# Fitting an antibody Fv to a HicB family antitoxin

A helix that runs from acidic and hydrophobic side chains into a basic end poses a mixed chemical problem: a binder must cover the nonpolar surface while compensating the charged groups it takes out of water. This one belongs to a type II toxin-antitoxin system HicB family antitoxin from Longimicrobium sp. All structures and binding outcomes here are computed predictions, with no measured affinities behind them.

Target sequence: MIYRDYTASYEFDADDGVLHGRVEGIRDIVTFEAERVEDLEREFQISVDVYLEHCARKGREPNRPGEQRKRAAS

Starting Fv: VH: QVQLQQSGAELARPGASVKLSCKASGYSFTRSQMSWVKQRTGQGLEWIGENVLFNGEIYHNEKFRGKATLTADKSSSTAYVQLSSLTSEDSAVYFCARYDYRIGGFYWGQGTLVTVSA VL: DVLMTQTPLSLPVSLGDQASISCRSSQSLVRRDGNTYLEWYLQKPGQSPKLLIYKASNRLSGVPDRFSGSGSGTDFTLKISRVEAEDLGVYYCFQSSSDTNTFGGGTKLEIK

Folding the sequences together gives this model.
């Protein structure tokens, strides 16, 4: 899954009975959940949108995949 | 349908601690932020802090650092604020409020009254 | 911290009047994404606050069109074109464009 240059992975959590996803390749923690596989892309996109809006509100630069090696001092 | 259900009224003595809860339903709990707001009787609203549930960050109004401790339990979709070393100044209604990114604003719980008396 | 100055403190009106409430911030509320994170809430006695306007000028679905928000940067206004009895209560502006979120001091809309 790709959305706004972010990618994600997911796994089934038998304890919770849901699919747990996370955005990959960034230092910040961005997660999502879905009851069904067909809902994963929607939940991923929502969590990316929430993350980016949070960063804008707080004046933080969002982490982007691959970017943090180039800008670690900034 | 998003619902925020707050715990019941608290009566406490000075120096004690209380832990207030805010249970969320009808949405993914971990995708959101949960704010806490204080309102003394006849007074305005005062933002206490924010638990950014998706990454674990805590933002505080410096006035409440050390007074209010924000935590959450993902398995029960519940956010908490613990108020320590209570004084009469802590007597107020405490609201939880969840940011709804789709509209860009907060949805509020019903409030919890805390009364601190000797 | 961002200081939010709200005026007037009390606004007595007759039903059917236009009402105007001012909110000023100590710094710009516009962020790099182009959004202005300024909200208006109404709180009636014994109730939790209810959102009216988000991102400075957007009316929440279900809020009557007699409510409008305007302004940019540091100066914001909430207008009610024809005050009805259900509009009475305390109005708060609120900013979330910094590490600490801040309310204005409130404006009580009440009958003359």

Binder residues carry H: or L: for the heavy or light chain, and target residues have no prefix. Numbering is sequential along each chain. Each variant is built on, and compared with, the best design so far.

## L:R31D and L:S98E

With L:R31D and L:S98E in place, the binder is predicted to underperform the starting design. In CDR-L1, arginine lies against A56 and R57, whereas the shorter aspartate reaches only A56. In CDR-L3, L:E98 keeps the backbone hydrogen bond to K58 and adds one to R57. Acids might seem suited to this basic patch, but neither forms a salt bridge. Both are dropped.

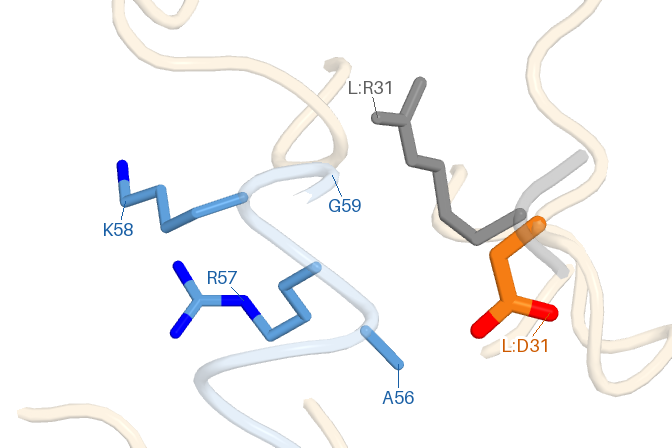
L:R31D beside A56, R57, K58 and G59, with the old side chain gray, the new one orange and target residues blue. In every panel, a dashed line is a polar contact in that particular model; only those that persist from model to model count as bonds in the text.

## H:Y99G and L:Y37F

Introducing H:Y99G and L:Y37F leaves predicted affinity about the same. Glycine gives up the CDR-H3 tyrosine's hydrogen bond to E53 and its contact with E53 and R57. L:F37 still covers both residues and adds A56, while L:D99 gains a backbone hydrogen bond to K58. These gains may offset the missing ring. The starting design stays.

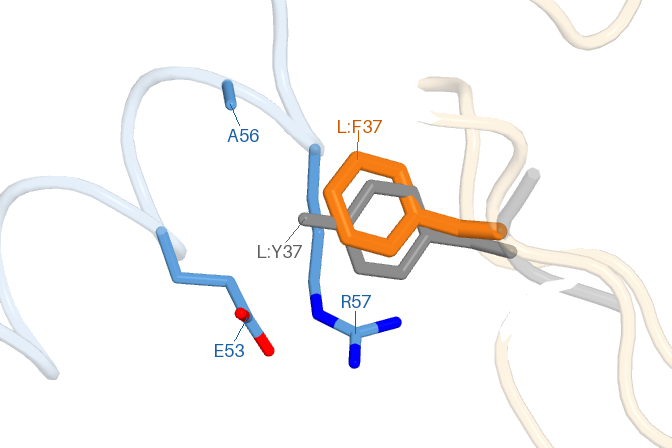
L:Y37F with E53, A56 and R57.

## H:E57P and H:F106D

With H:E57P and H:F106D, predicted binding suffers, and the complex cannot be modelled reliably. Proline removes the CDR-H2 salt bridge to R60 and constrains the backbone. H:F106 only grazes R57, so an aspartate there may matter more to the shape of CDR-H3 than to any contact. Neither is kept.

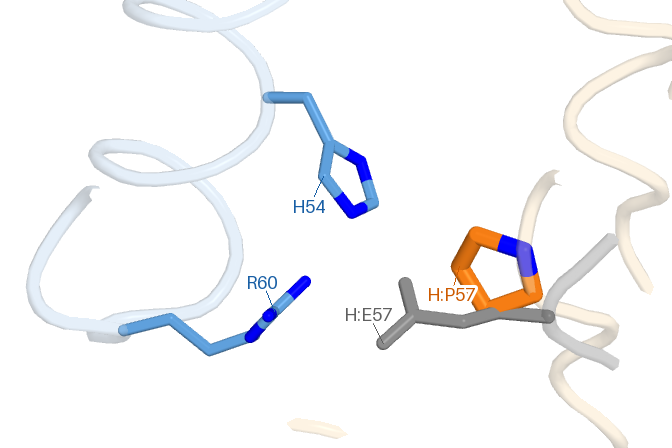
H:E57P near H54 and R60, with the variant laid onto the earlier design's pose.

## L:D33N

Carrying L:D33N, the binder is predicted to bind the target more readily. Both side chains rest against A56, but the amide removes a negative charge near E53, which plausibly eases repulsion. Elsewhere, H:Y101 gains contact with E53, and H:R31 and L:R31 gain hydrogen bonds to the backbones of E43 and R57 respectively, although L:S96 loses one to R57. This becomes the best design so far.

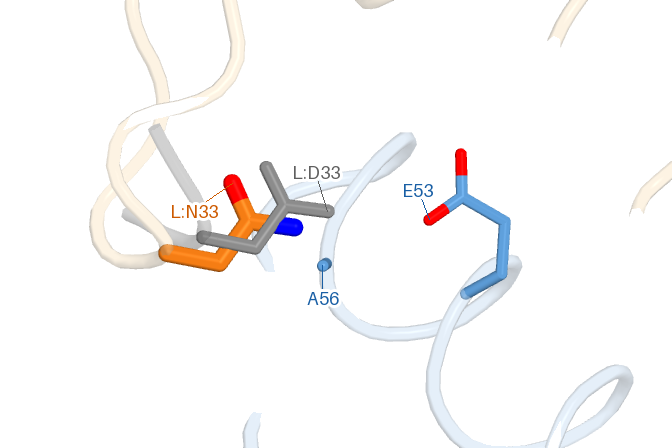
L:D33N with E53 and A56.

## H:F54Y and L:S97A

In predicted binding, the H:F54Y and L:S97A variant is improved. H:F54 sits on V50 and H54. The tyrosine keeps V50 but shifts toward I29 and V30, and its backbone hydrogen-bonds to T31. Neighbouring H:N55 also bonds to the I29 backbone, extending the interface beside the helix. L:S97A leaves a faint contact with R57 and K58 unchanged. The tyrosine looks the likelier contributor, but is not tested alone. Both are carried forward.

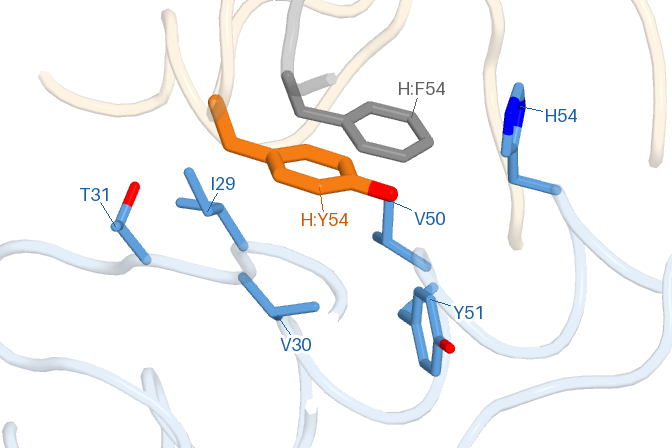
H:F54Y among I29, V30, T31, V50, Y51 and H54.

## L:R32P

With L:R32P in place, the target is predicted to be engaged less well than by the best design so far. Arginine just brushes E61, and proline just brushes A56. The clearer losses are distant: H:Q33 leaves H54, H:Y101 leaves E53, and H:N55 loses its bond to I29. A subtle shift in the pose may be responsible. The arginine stays.

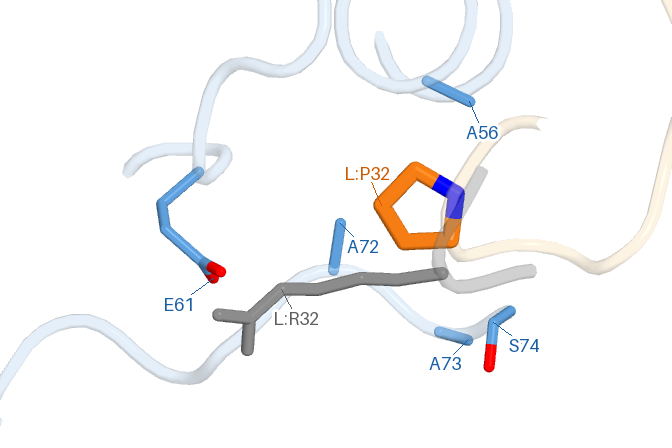
L:R32P with A56, E61 and A72 to S74.

## L:R31Q

With L:R31Q, the binder is predicted to match the best design so far. Glutamine gives up A56 but, like arginine, lies along R57 and hydrogen-bonds to its backbone. A long hydrogen-bond donor thus appears sufficient, without a positive charge. The mutation is not adopted here.

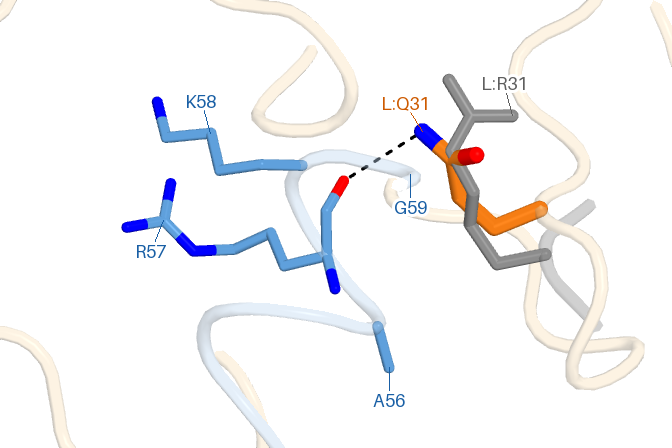
L:R31Q beside A56, R57, K58 and G59.

## H:Y27F, H:N55Y, H:Y99N and H:Y101R

Introducing H:Y27F, H:N55Y, H:Y99N and H:Y101R lowers predicted affinity. H:F27 loses the tyrosine's contacts with V18 and E33, H:Y55 trades I29 for Y51 and H54, and H:N99 lets go of E53 and R57. H:Y101 spans I46, D49, V50 and E53, whereas arginine keeps only I46 and forms a salt bridge with E43, close to the like charge of R42. That bridge probably cannot repay so much lost aromatic contact. All four are dropped.

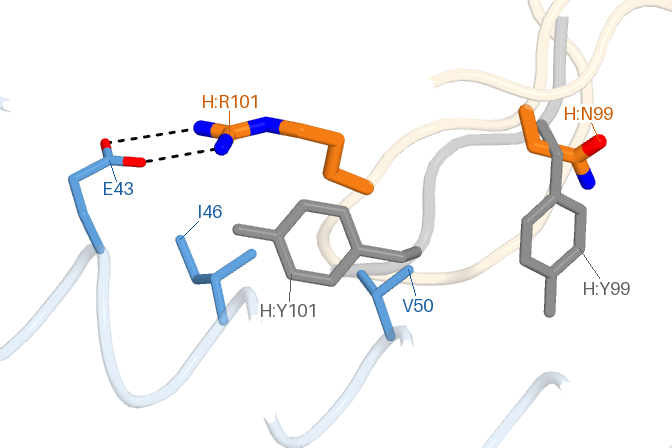
H:Y101R and H:Y99N with E43, I46 and V50, the old binder laid onto the new pose.

## H:E50Y

With H:E50Y, modelled binding suffers. This CDR-H2 glutamate forms salt bridges with R57 and K58. Tyrosine contacts H54 and K58 and hydrogen-bonds to the lysine, while H:Q33 and H:Y99 gain hydrogen bonds to R57. Neutral partners seem a poor substitute for a carboxylate between these cations, so the glutamate stays.

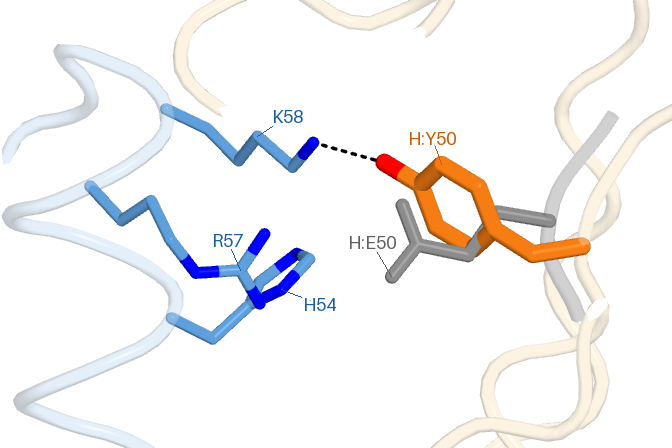
H:E50Y with H54, R57 and K58.

## H:G104R and L:S96L

Bearing H:G104R and L:S96L, the binder is predicted to bind far less readily. The CDR-H3 glycine is only marginally in contact with E53, and arginine finds no lasting partner. Leucine lies against R57 but loses the backbone hydrogen bond that serine makes there, and the salt bridge from H:E50 to R57 disappears. Added bulk at either position may disturb the pocket around R57. Neither is kept.

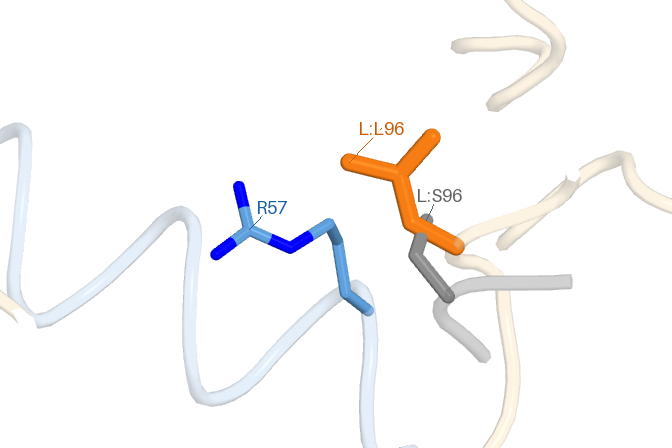
L:S96L against R57.

## H:R31T, H:Y101L, L:Y37L and L:A97Q

In predicted binding, the H:R31T, H:Y101L, L:Y37L and L:A97Q variant is severely impaired, and no dependable complex emerges. Threonine removes the salt bridge to E43. The leucines replace the H:Y101 ring along the helix and the L:Y37 ring that covers R57 and hydrogen-bonds to E53. Glutamine enlarges a peripheral residue near R57 and K58. Losing both aromatics is a plausible cause, though the effects cannot be separated. All are discarded.

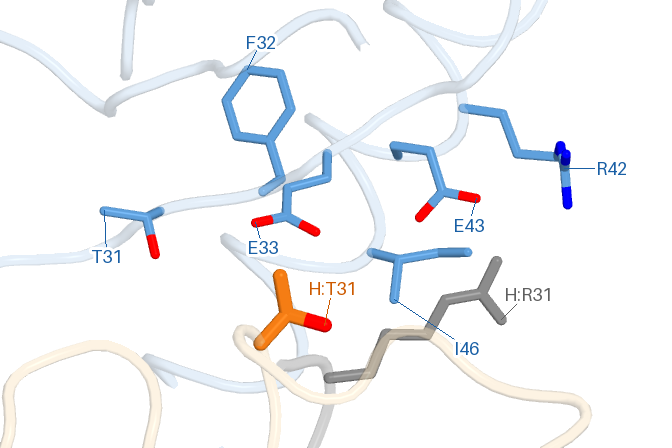
H:R31T near T31, F32, E33, R42, E43 and I46, with the variant laid onto the earlier design's pose.

## H:E50K, H:Y59N, L:A97L and L:D99E

With H:E50K, H:Y59N, L:A97L and L:D99E in place, predicted engagement of the target is far worse, and the binding mode is uncertain. Lysine puts a positive charge where glutamate pairs with R57 and K58. Asparagine removes a tyrosine that lies against H54 and K58 and hydrogen-bonds to H54 and R60. The light-chain mutations alter residues that only skim this basic patch. Charge reversal is a likely culprit, though not isolated. None is kept.

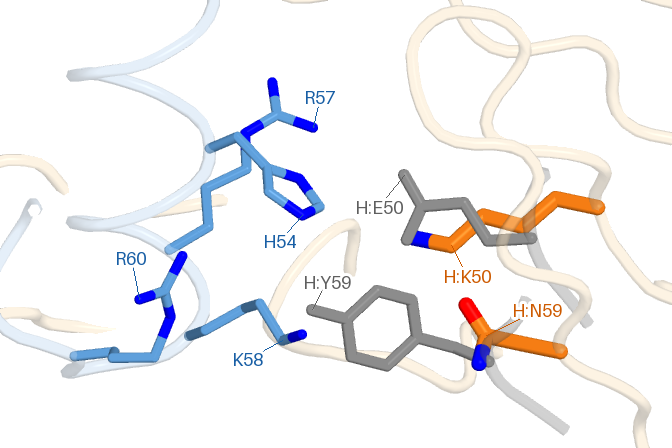
H:Y59N and H:E50K with H54, R57, K58 and R60.

## L:R32S

With L:R32S, the binder is predicted to underperform the best design so far. Serine loses arginine's slight contact with E61, and neighbouring L:R31 loses its bond to the R57 backbone. As with proline, H:Q33 leaves H54 and H:N55 loses its bond to I29. The arginine may help orient the Fv, but its own contact is too faint to explain the result. It stays.

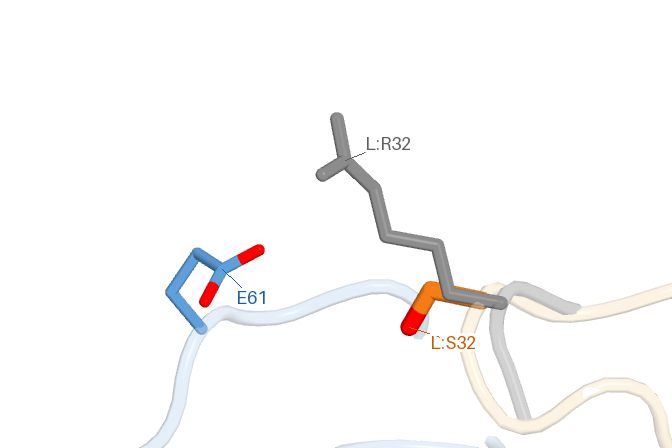
L:R32S near E61.

## H:R31N, H:N55S, L:R31Q and L:R32P

Introducing H:R31N, H:N55S, L:R31Q and L:R32P raises predicted affinity. In CDR-H1, arginine pairs with E43 but sits close to R42. Asparagine avoids that like charge, hydrogen-bonds to E43 and contacts I46 and S47. H:S55 stays against I29 without the former hydrogen bond, while H:Y54 gains Y51 and a backbone-to-backbone bond with T31, and framework H:K74 reaches E33. L:Q31 keeps the bond to the R57 backbone, and L:P32 grazes G59.

On their own, L:R31Q is predicted to be neutral and L:R32P harmful. The gain therefore probably comes from the heavy-chain mutations or from the combination. All four are carried forward.

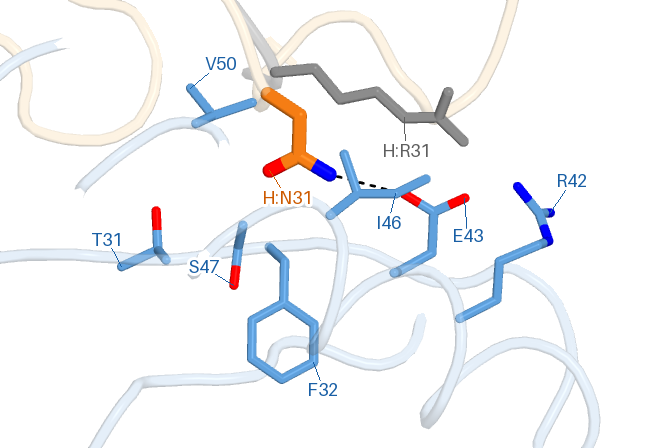
H:R31N with T31, F32, R42, E43, I46, S47 and V50.

## L:K55A and L:S96F

With L:K55A and L:S96F, predicted binding suffers badly. Alanine removes a CDR-L2 lysine that lightly contacts the acidic E53. Phenylalanine keeps serine's contact with R57 and adds a backbone hydrogen bond to it, but L:N101 loses its bond to K58. As with L:S96L, crowding is plausible, although both come with a second mutation. The pair is dropped.

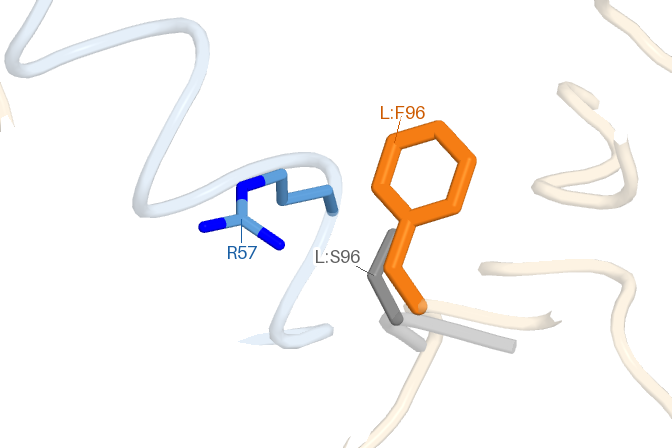
L:S96F against R57.

## The best design

The best design carries H:R31N, H:F54Y, H:N55S, L:R31Q, L:R32P, L:D33N and L:S97A. It is predicted to bind far better than the starting Fv, with a confidently modelled interface.

Its sequence: VH: QVQLQQSGAELARPGASVKLSCKASGYSFTNSQMSWVKQRTGQGLEWIGENVLYSGEIYHNEKFRGKATLTADKSSSTAYVQLSSLTSEDSAVYFCARYDYRIGGFYWGQGTLVTVSA VL: DVLMTQTPLSLPVSLGDQASISCRSSQSLVQPNGNTYLEWYLQKPGQSPKLLIYKASNRLSGVPDRFSGSGSGTDFTLKISRVEAEDLGVYYCFQSASDTNTFGGGTKLEIK

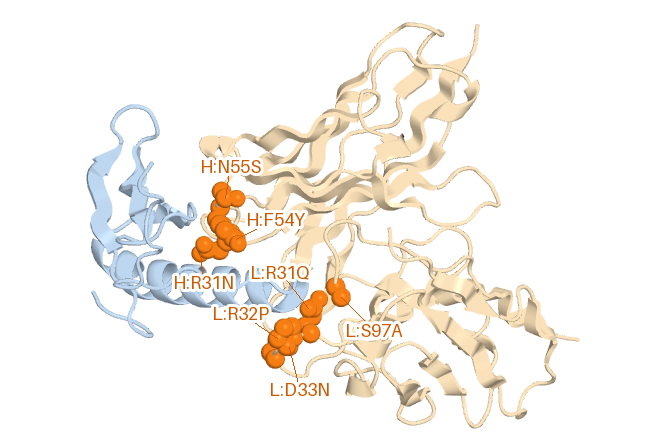
The whole complex, with the target pale blue, the binder pale orange and side chains that differ from the start as orange spheres.

## What this target wants

At the basic end of the helix, the predictions favor acids placed to form salt bridges: H:E50 with R57 and K58, and H:E57 with R60. Along the helix they favor aromatics, with H:Y101 over I46 to E53, L:Y37 over E53 and R57, and H:Y59 against H54. H:Y54 links the helix to the strand at T31. H:Y99 appears more dispensable, at least alongside L:Y37F.

At the edges, neutral amides fit well: H:N31 beside R42 and E43, L:Q31 at the R57 backbone, and L:N33 near E53. The predictions argue against replacing H:E50, removing several interface tyrosines together or adding unpaired acids, and more tentatively against enlarging L:S96 or H:G104. Replacing L:R32 is disfavored on its own, though proline is tolerated there in combination.